Mutating a minibinder against a Meiothermus NUDIX hydrolase

A tyrosine on one of the target's helices is the landmark of this site, which runs on through a proline-containing loop to neighbouring strands. The target is a NUDIX hydrolase from an unclassified Meiothermus, possibly one domain of it, and the binder has 92 residues.

Target sequence: MIVQDFQGARFNYRVGGVVIKRQQVLLCHEPAGDFWYLPGGRVEMGEEARQSLEREIYEELQMPARVGRMLWVTENFFELEGTPIHEVGLYFALDIPLEPTPEPLIGQEAGQKLWFRWVPLQDLPKINLRPDFLKAALRALPVRTKHIIHRG

Starting binder: MSKEDKEREMTEEEFKKLKEAVKKDDLEEARKVLKEAGKRSGLKEEKGKSYYAVNKESSGGEIYLRPIPVENEEEWKLYFKQLKDLIKWLER

This is the structural model for those sequences.
């Protein structure tokens, strides 16, 4: 994974996938976690961003994935446990062989359970979705890749 | 080596049995096939985990087994639905 610590701050490079079916988006959260995020993970050295996203879906959901067009390139600035984070994110449309159901999906990250759930787009304002620009952006996907600067 | 410790190949015969069980909506048979394949291949059952089919889409088309954090019968039922979607996709 590409992570760099420098002068008390951290650089991340991650990918995220957007699966929208029947007006619902696939999101995930840790069992005791207090926020939701898009499926994905950190890019590894030597991987193309699309390859990283395919690998993360395989590792997390044991599913094949088809990575589509790039939706956003993000510069994301936030704090995690007192550490300033500078993150570059690449976000793609994503197709996986799953259909929306009311029940959660079982996934994993490093052997730990990770819950995946289909969330109605209209409900996004009601949940703690990170980064929070997604609350509006997922309801109106861009026709061309957009550059986003987000400060959390 | 670390991949060999975390996943194993499923045989064609095992995968055929799994597909048949899934198509018949037979949760007990599907779980039996996965556990037997895990034992045959040398995967060890870990506390709070069960052996499940894992698809590796890319090169080769091999089907792999790996531990999944399924902790109870309700969670097995959830995973079985995920497995049904995967099998339908693989057969298209």
């Amino acid at each position: 994974m590409i992570v760099q610590d420098f002068q008390g701050a951290r650089f991340n490079y991650r990918v995220g996938g957007v699966v929208i079916k029947r007006q619902q988006v696939l999101l995930c959260h840790e069992p005791a976690g207090d926020f939701w995020y898009l499926p994905g993970g950190r890019v590894e050295m030597g991987e193309e961003a699309r390859q990283s996203l395919e690998r993360e879906i395989y590792e997390e959901l044991q599913m094949p994935a088809r990575v589509g067009r790039m939706l956003w390139v993000t510069e994301n600035f936030f704090e995690l446990e007192g550490t300033p984070i500078h993150e570059v994110g690449l976000y793609f449309a994503l197709d996986i062989p799953l259909e929306p159901t009311p029940e959660p999906l079982i996934g994993q990250e490093a052997g730990q359970k990770l819950w995946f759930r289909w969330v109605p787009l209209q409900d996004l304002p009601k949940i703690n979705l990170r980064p929070d620009f997604l609350k509006a952006a997922l309801r109106a996907l861009p026709v061309r890749t957009k550059h986003i600067i987000h400060r959390g | 080596m670390s991949k060999e410790d975390k996943e194993r190949e499923m045989t064609e015969e095992e995968f055929k049995k799994l597909k048949e069980a899934v198509k018949k909506d037979d949760l007990e048979e599907a779980r039996k096939v996965l556990k037997e394949a895990g034992k045959r291949s040398g995967l060890k059952e870990e506390k709070g985990k069960s052996y499940y089919a894992v698809n590796k889409e890319s090169s080769g088309g091999e089907i792999y087994l790996r531990p999944i954090p399924v902790e109870n019968e309700e969670e097995w039922k959830l995973y079985f639905k995920q497995l049904k979607d995967l099998i339908k996709w693989l057969e298209r």

All structures and all effects on binding here are computed, not measured. Each round mutates the reference, meaning the best design so far. The starting binder meets target Tyr58 and Gln62 with its strands and lays its third helix across the surface from target Pro64 to Trp115.

Round 1. The predicted outcome of mutating glutamate 57 to aspartate, glutamate 71 to lysine and glutamate 75 to alanine is a large loss of target engagement. The variant cannot be placed reliably, so only the old contacts are known. Binder Glu57 touches target Pro64, while binder Glu71 and Glu75 both form salt bridges with target Lys113. Removing these acids and adding a positive charge nearby is a plausible cause.

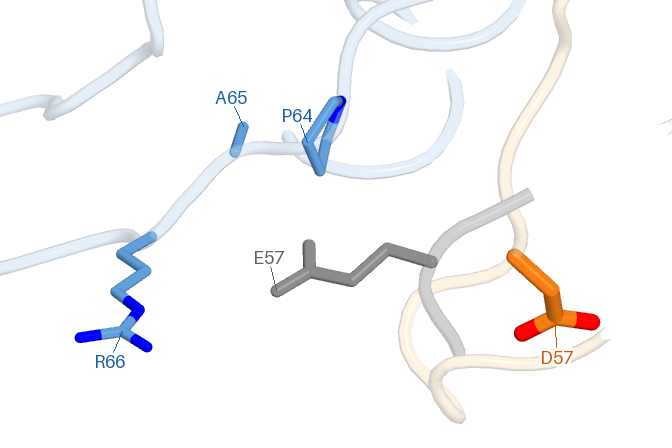
Glutamate 57 to aspartate, laid onto the reference pose near target Pro64, Ala65 and Arg66, with the old side chain gray, the new one orange and target residues blue. Throughout, dashed lines are the polar contacts of just the one model drawn; a bond that most other predictions lack is treated as absent in the text.

Round 2. With lysine 56 to proline, glutamate 57 to tyrosine and tryptophan 89 to phenylalanine, the binder is predicted to bind far less tightly. Its position is again uncertain. In the reference, binder Lys56 rests against target Tyr58, and binder Trp89 spans target Pro64 and Pro97. Proline may distort the strand and a smaller ring may cover less, but the effects cannot be separated.

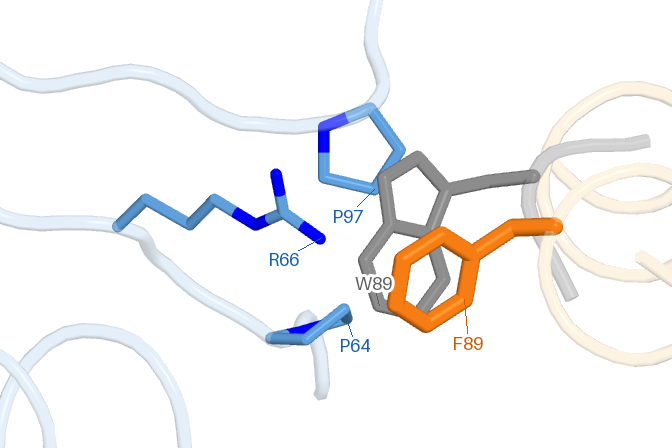
Tryptophan 89 to phenylalanine, laid onto the reference pose near target Pro64, Arg66 and Pro97.

Round 3. What glutamate 57 to valine, isoleucine 68 to arginine and leucine 86 to histidine do is sharply reduce predicted binding. Binder Val57 shifts to target Tyr58, and binder Arg68 hydrogen-bonds to target Gln62 where isoleucine lay against it. Binder His86 only grazes the target, whereas leucine sat on target Met63 and Pro64. Binder Val54 also loses its contacts, and the binder's backbone hydrogen bond to target Gln108 goes. Lost nonpolar contact may outweigh the new bond.

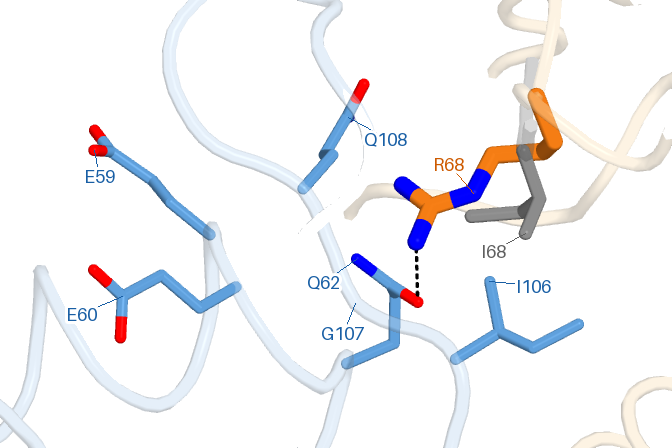
Isoleucine 68 to arginine, with target Glu59, Gln62 and Gln108.

Round 4. Asparagine 55 to proline and aspartate 85 to glutamine on the binder: predicted binding is about level with the reference. Binder Pro55 settles against target Gln62 and Met63, where asparagine made little contact. The longer Gln85 keeps target Leu98 and adds a hydrogen bond to the backbone of target Glu99. Binder Leu86 slips off target Pro64, perhaps offsetting these gains. The starting design remains the reference.

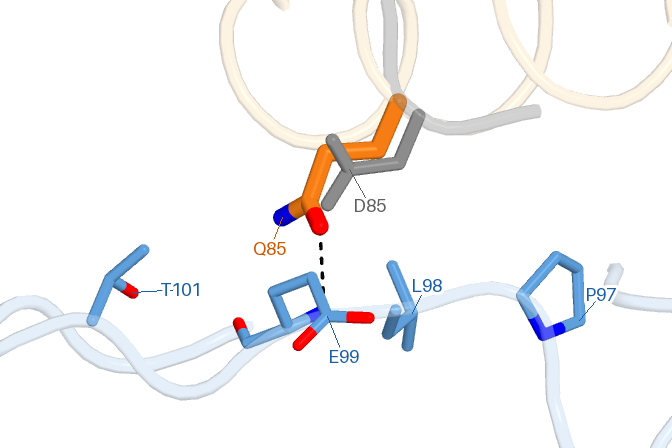
Aspartate 85 to glutamine, with target Pro97, Leu98 and Glu99.

Round 5. The computed outcome of glutamate 7 to glutamine, valine 54 to glutamate and arginine 92 to tryptophan is a large loss. Binder Gln7 drops the hydrogen bond to target Tyr58. Binder Glu54 makes one instead, but gives up valine's snug contact with target Tyr58 and Gln62. Binder Trp92 removes a like-charge pairing with target Arg66 yet finds no partner. The backbone bond to target Gln108 also goes, and binder Leu86 leaves target Pro64, suggesting a wider disturbance.

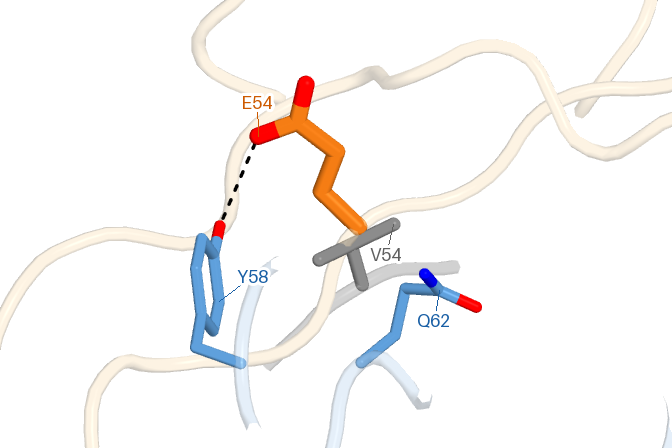
Valine 54 to glutamate, with target Tyr58 and Gln62.

Round 6. With glutamate 57 to methionine and glutamate 71 to arginine, the modelled binder appears to bind much less tightly. No dependable placement emerges. As in round 1, a base replaces the binder acid that pairs with target Lys113, so repulsion is a reasonable suspect. Both rounds also remove binder Glu57, which hydrogen-bonds to the backbone of target Ala65, so neither isolates position 71.

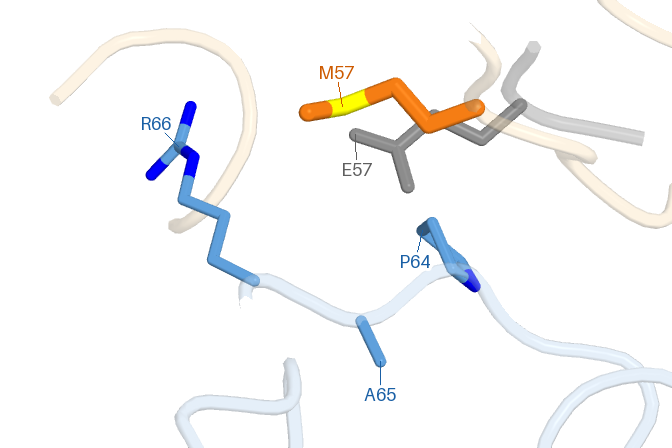
Glutamate 57 to methionine, with target Pro64, Ala65 and Arg66.

Round 7. What lysine 49 to tyrosine, glutamate 75 to aspartate and aspartate 85 to glutamine do is boost predicted binding. Binder Asp75 is too short to stay on target Trp115, but keeps target Ile106 and the Lys113 salt bridge. Binder Gln85 again reaches the backbone of target Glu99. Binder Tyr49 loses lysine's hydrogen bond to target Gly111, while binder Ala53 takes over from Val54 at target Gln62. This mixed exchange does not clearly explain the gain. All three mutations enter the reference.

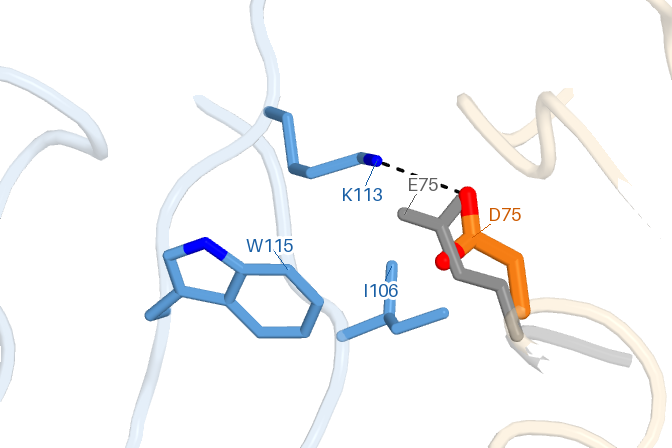
Glutamate 75 to aspartate, with target Ile106, Lys113 and Trp115.

Round 8. Aspartate 75 to arginine, glutamine 82 to tryptophan and leucine 86 to arginine on the binder: predicted binding is far below the reference. The variant has no trustworthy pose, and each mutation offers a possible reason. Binder Arg75 would face target Lys113. Binder Trp82 replaces the slim amide that hydrogen-bonds to the backbone of target Ile106, and binder Arg86 brings charge to nonpolar target Met63 and Pro64.

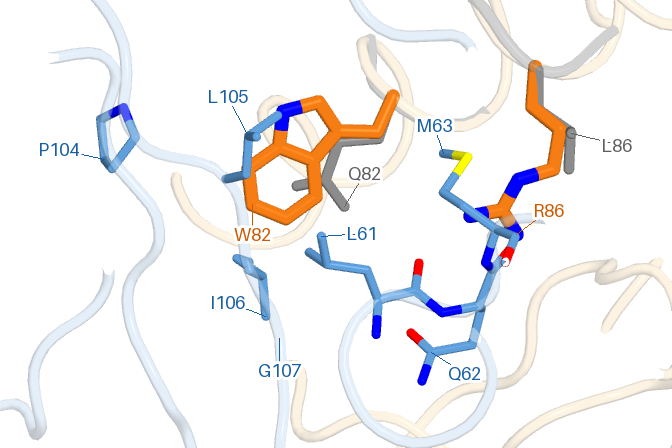
Glutamine 82 to tryptophan and leucine 86 to arginine, laid onto the reference pose near target Met63, Leu105 and Ile106.

Round 9. The predicted outcome of glutamine 82 to glutamate, leucine 86 to alanine and arginine 92 to alanine is a large loss. Here too the binder's placement is unresolved. Glutamate matches glutamine in shape but, when charged, cannot donate a hydrogen bond, which may matter at the backbone of target Ile106. Alanine probably leaves a gap over target Met63 and Pro64. Any relief of repulsion from target Arg66 fails to compensate.

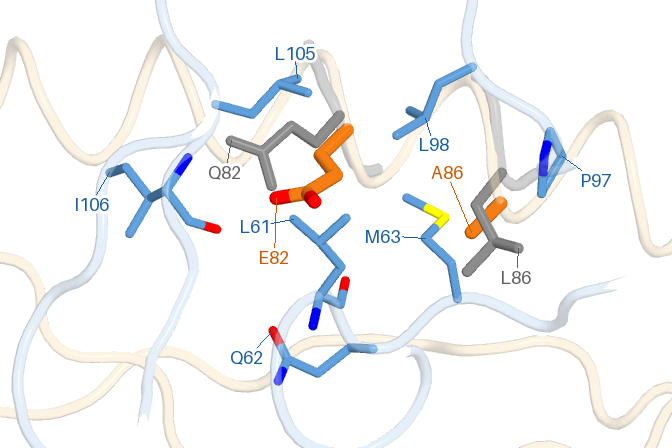
Glutamine 82 to glutamate and leucine 86 to alanine, laid onto the reference pose near target Met63, Leu98 and Ile106.

Round 10. With isoleucine 68 to leucine, aspartate 75 to asparagine and lysine 81 to phenylalanine, the binder is expected to bind far less tightly. Binder Leu68 keeps target Gln62 and adds Gln108, and the binder's first strand gains contact with target Tyr58. However, binder Asn75 cannot form the salt bridge to target Lys113, and binder Phe81 trades one with target Glu103 for contact with Thr101. The backbone bond to target Gln108 also disappears. These polar losses may dominate.

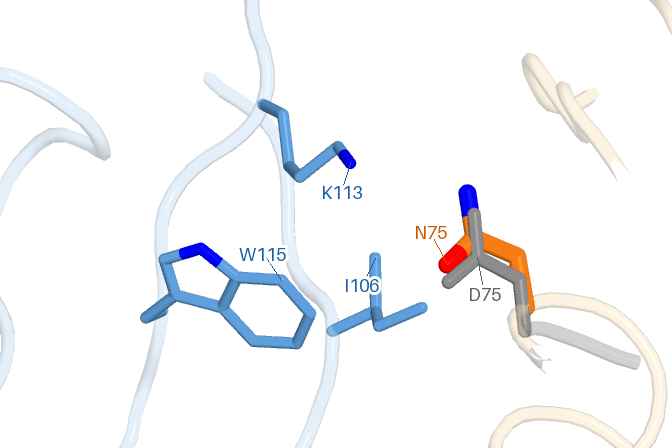
Aspartate 75 to asparagine, with target Ile106, Lys113 and Trp115.

Round 11. What glutamate 7 to phenylalanine, aspartate 75 to glutamate and leucine 78 to lysine do is cut predicted binding steeply. Binder Phe7 touches target Tyr58 without the former hydrogen bond. Binder Glu75 regains target Trp115 and keeps its salt bridge. Binder Lys78 holds only target Pro104, where leucine also covered Glu103, Ile106 and Trp115, so a charge on this largely nonpolar patch is a likely problem. The backbone bond to target Gln108 is lost again.

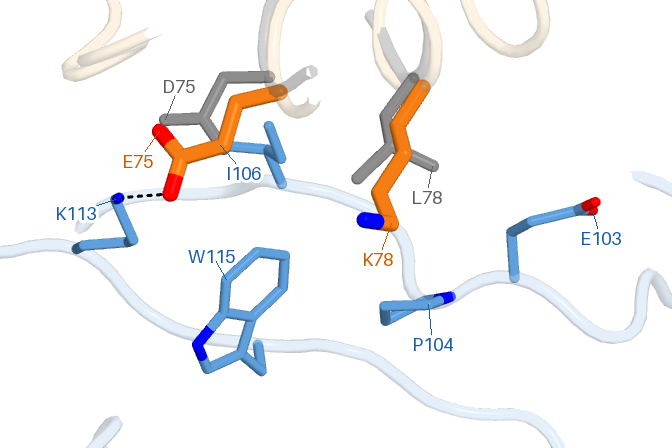
Leucine 78 to lysine and aspartate 75 to glutamate, with target Pro104, Ile106, Lys113 and Trp115.

Round 12. Asparagine 55 to proline and proline 67 to arginine on the binder: predicted binding is up on the reference. Binder Pro55 leaves asparagine's partners, target Tyr58 and Gln62, for target Pro64. Binder Val54 returns to both, and binder Tyr52 joins it at target Gln62. Binder Arg67 makes no lasting contact, so the gain comes without the backbone bond to target Gln108. A better-seated first strand may be responsible, although Pro55 brought no net gain in round 4. Both mutations are carried forward.

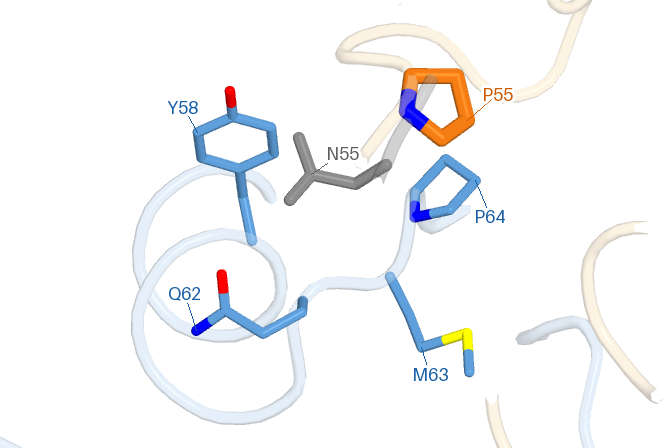
Asparagine 55 to proline, with target Tyr58, Gln62, Met63 and Pro64.

Round 13. The modelled outcome of tryptophan 89 to leucine and arginine 92 to glutamine is a loss. Binder Leu89 reaches target Pro97 but not Pro64, while binder Leu86 loses target Met63 and binder Leu78 loses target Glu103. The broad tryptophan ring may help seat the whole helix. Binder Gln92 removes the like charge near target Arg66, but the pair still falls short.

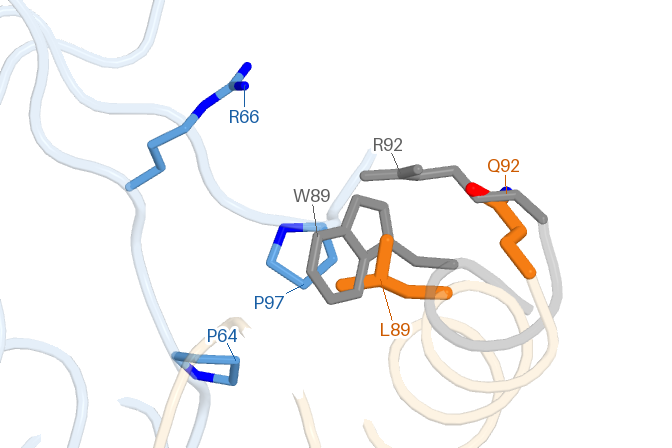
Tryptophan 89 to leucine and arginine 92 to glutamine, with target Pro64, Arg66 and Pro97.

Round 14. With aspartate 5 to glutamate, arginine 8 to lysine and glutamate 62 to lysine, the binder is predicted to bind more tightly. None of these binder positions touches the target steadily, before or after. Elsewhere, binder Glu57 gains contact with target Pro64, and binder Arg66 loses a hydrogen bond to the backbone of target Tyr58. The contacts do not account for the improvement. This variant becomes the reference.

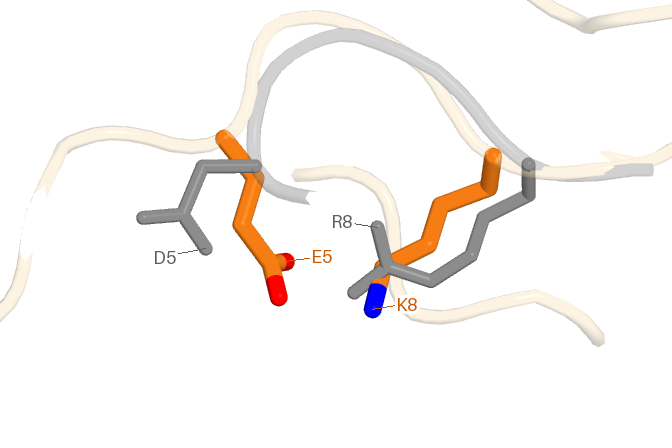
Aspartate 5 to glutamate and arginine 8 to lysine, with no target residue near enough to draw.

Round 15. What tyrosine 52 to arginine, proline 55 to leucine and arginine 66 to lysine do is greatly reduce predicted binding. Binder Arg52 and Leu55 keep their partners, target Gln62 and Pro64 respectively. Binder Lys66 lies against target Glu59 and Gln62, giving up arginine's contact with target Tyr58 and its hydrogen bond to Gln62. Arginine's flat, hydrogen-bonding tip may suit this spot better, though losing proline's rigidity could also count.

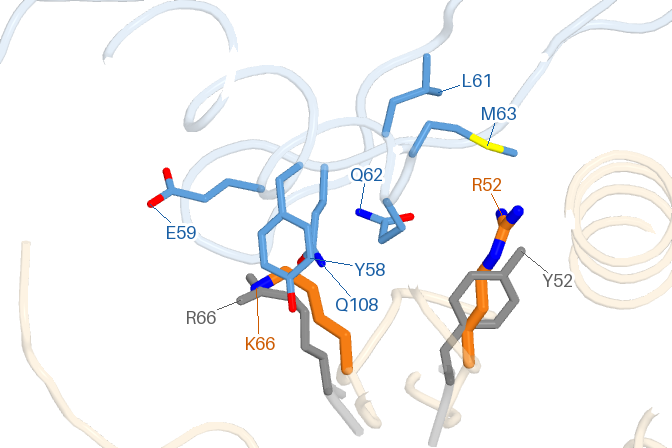
Arginine 66 to lysine and tyrosine 52 to arginine, with target Tyr58, Glu59 and Gln62.

Round 16. Glutamine 82 to arginine and tryptophan 89 to phenylalanine on the binder: predicted binding is far down on the reference. Binder Arg82 keeps the bond to target Ile106 and extends to target Leu61, Gln62 and Met63, but leaves Leu105. Binder Phe89, like leucine earlier, misses target Pro64, and binder Arg66 loses its hydrogen bond to target Gln62. The long, charged Arg82 may crowd the interface despite its extra contacts.

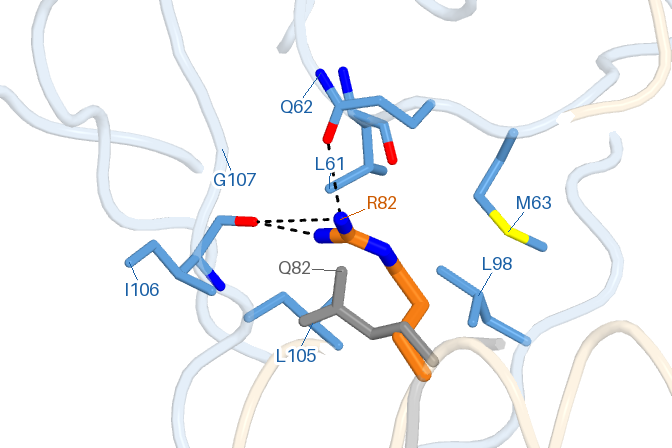
Glutamine 82 to arginine, with target Leu61, Gln62, Met63 and Ile106.

Round 17. The predicted outcome of glutamate 7 to isoleucine, lysine 81 to arginine and leucine 86 to phenylalanine is a large loss. Binder Arg81 preserves the salt bridge to target Glu103. Binder Ile7 lets go of target Tyr58, and binder Phe86 only brushes target Met63, where leucine also covered Pro64. Binder Glu57 and Arg66 lose contacts too. Position 86 seems to need leucine's shape as well as its nonpolar character.

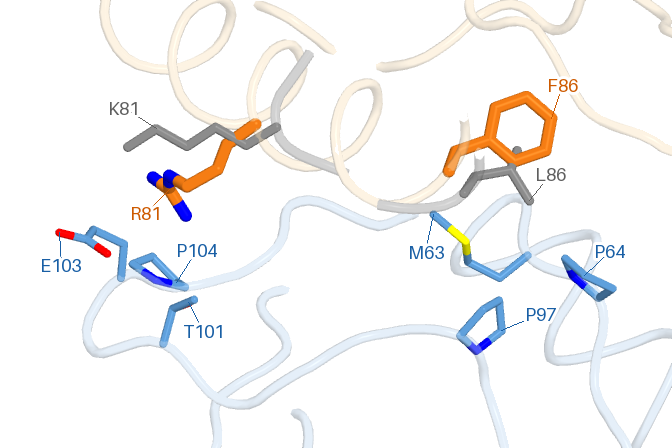
Leucine 86 to phenylalanine and lysine 81 to arginine, with target Met63, Pro64 and Glu103.

Round 18. With glutamate 57 to isoleucine and lysine 81 to asparagine, the binder is predicted to bind about as tightly. Binder Ile57 keeps target Pro64 and adds target Glu54 and Ala65, while binder Asn81 gives up the salt bridge to target Glu103. The effects may cancel, or both may be small. Neither original residue seems indispensable, and the reference stays unchanged.

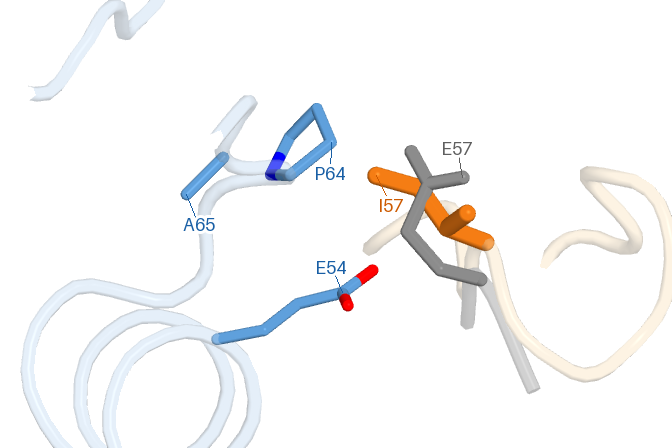
Glutamate 57 to isoleucine, with target Glu54, Pro64 and Ala65.

The best design is that of round 14, which also carries the mutations of rounds 7 and 12. It is predicted to bind far better than the start, and its interface is modelled with confidence. In that model, binder Tyr49 touches target Gly111, and the backbone of binder Arg67 hydrogen-bonds to target Gln108.

Final binder: MSKEEKEKEMTEEEFKKLKEAVKKDDLEEARKVLKEAGKRSGLKEEKGYSYYAVPKESSGGKIYLRRIPVENEEDWKLYFKQLKQLIKWLER

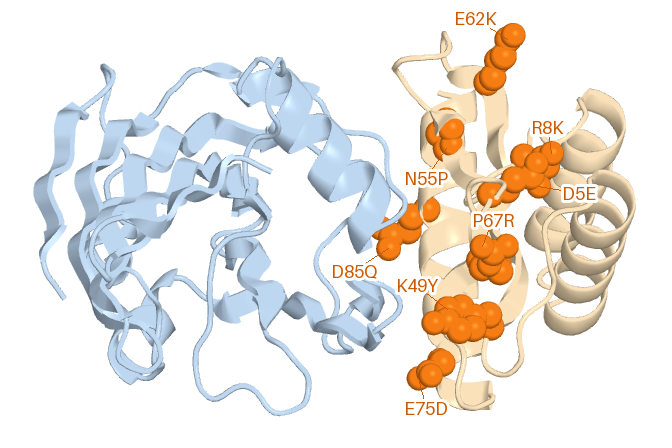
The whole final complex, with the target pale blue, the binder pale orange and side chains that differ from the start as orange spheres.

Because mutations come in groups, what the predictions favor is read from recurring patterns. Along the binder's third helix, they favor nonpolar side chains of the right size: Leu78 on target Ile106 and Trp115, Leu86 on target Met63 and Pro64, and Trp89 across target Pro64 and Pro97. Between these, they favor neutral amides, with binder Gln82 bonding to the backbone of target Ile106 and, less decisively, binder Gln85 to that of target Glu99. Target Lys113 is best met by acids at binder positions 71 and 75. Target Tyr58 and Gln62 suit close contact from binder Val54 and Ile68, with hydrogen bonds from binder Glu7 and Arg66. Binder positions 57 and 81 allow some freedom.

The predictions disfavor positive charge facing target Lys113, charge on the nonpolar patches, smaller side chains at binder position 89, and every replacement tried at positions 82 and 86. No variant that removes the like charge at binder Arg92 comes out ahead, and added hydrogen bonds do not appear to make up for lost fit.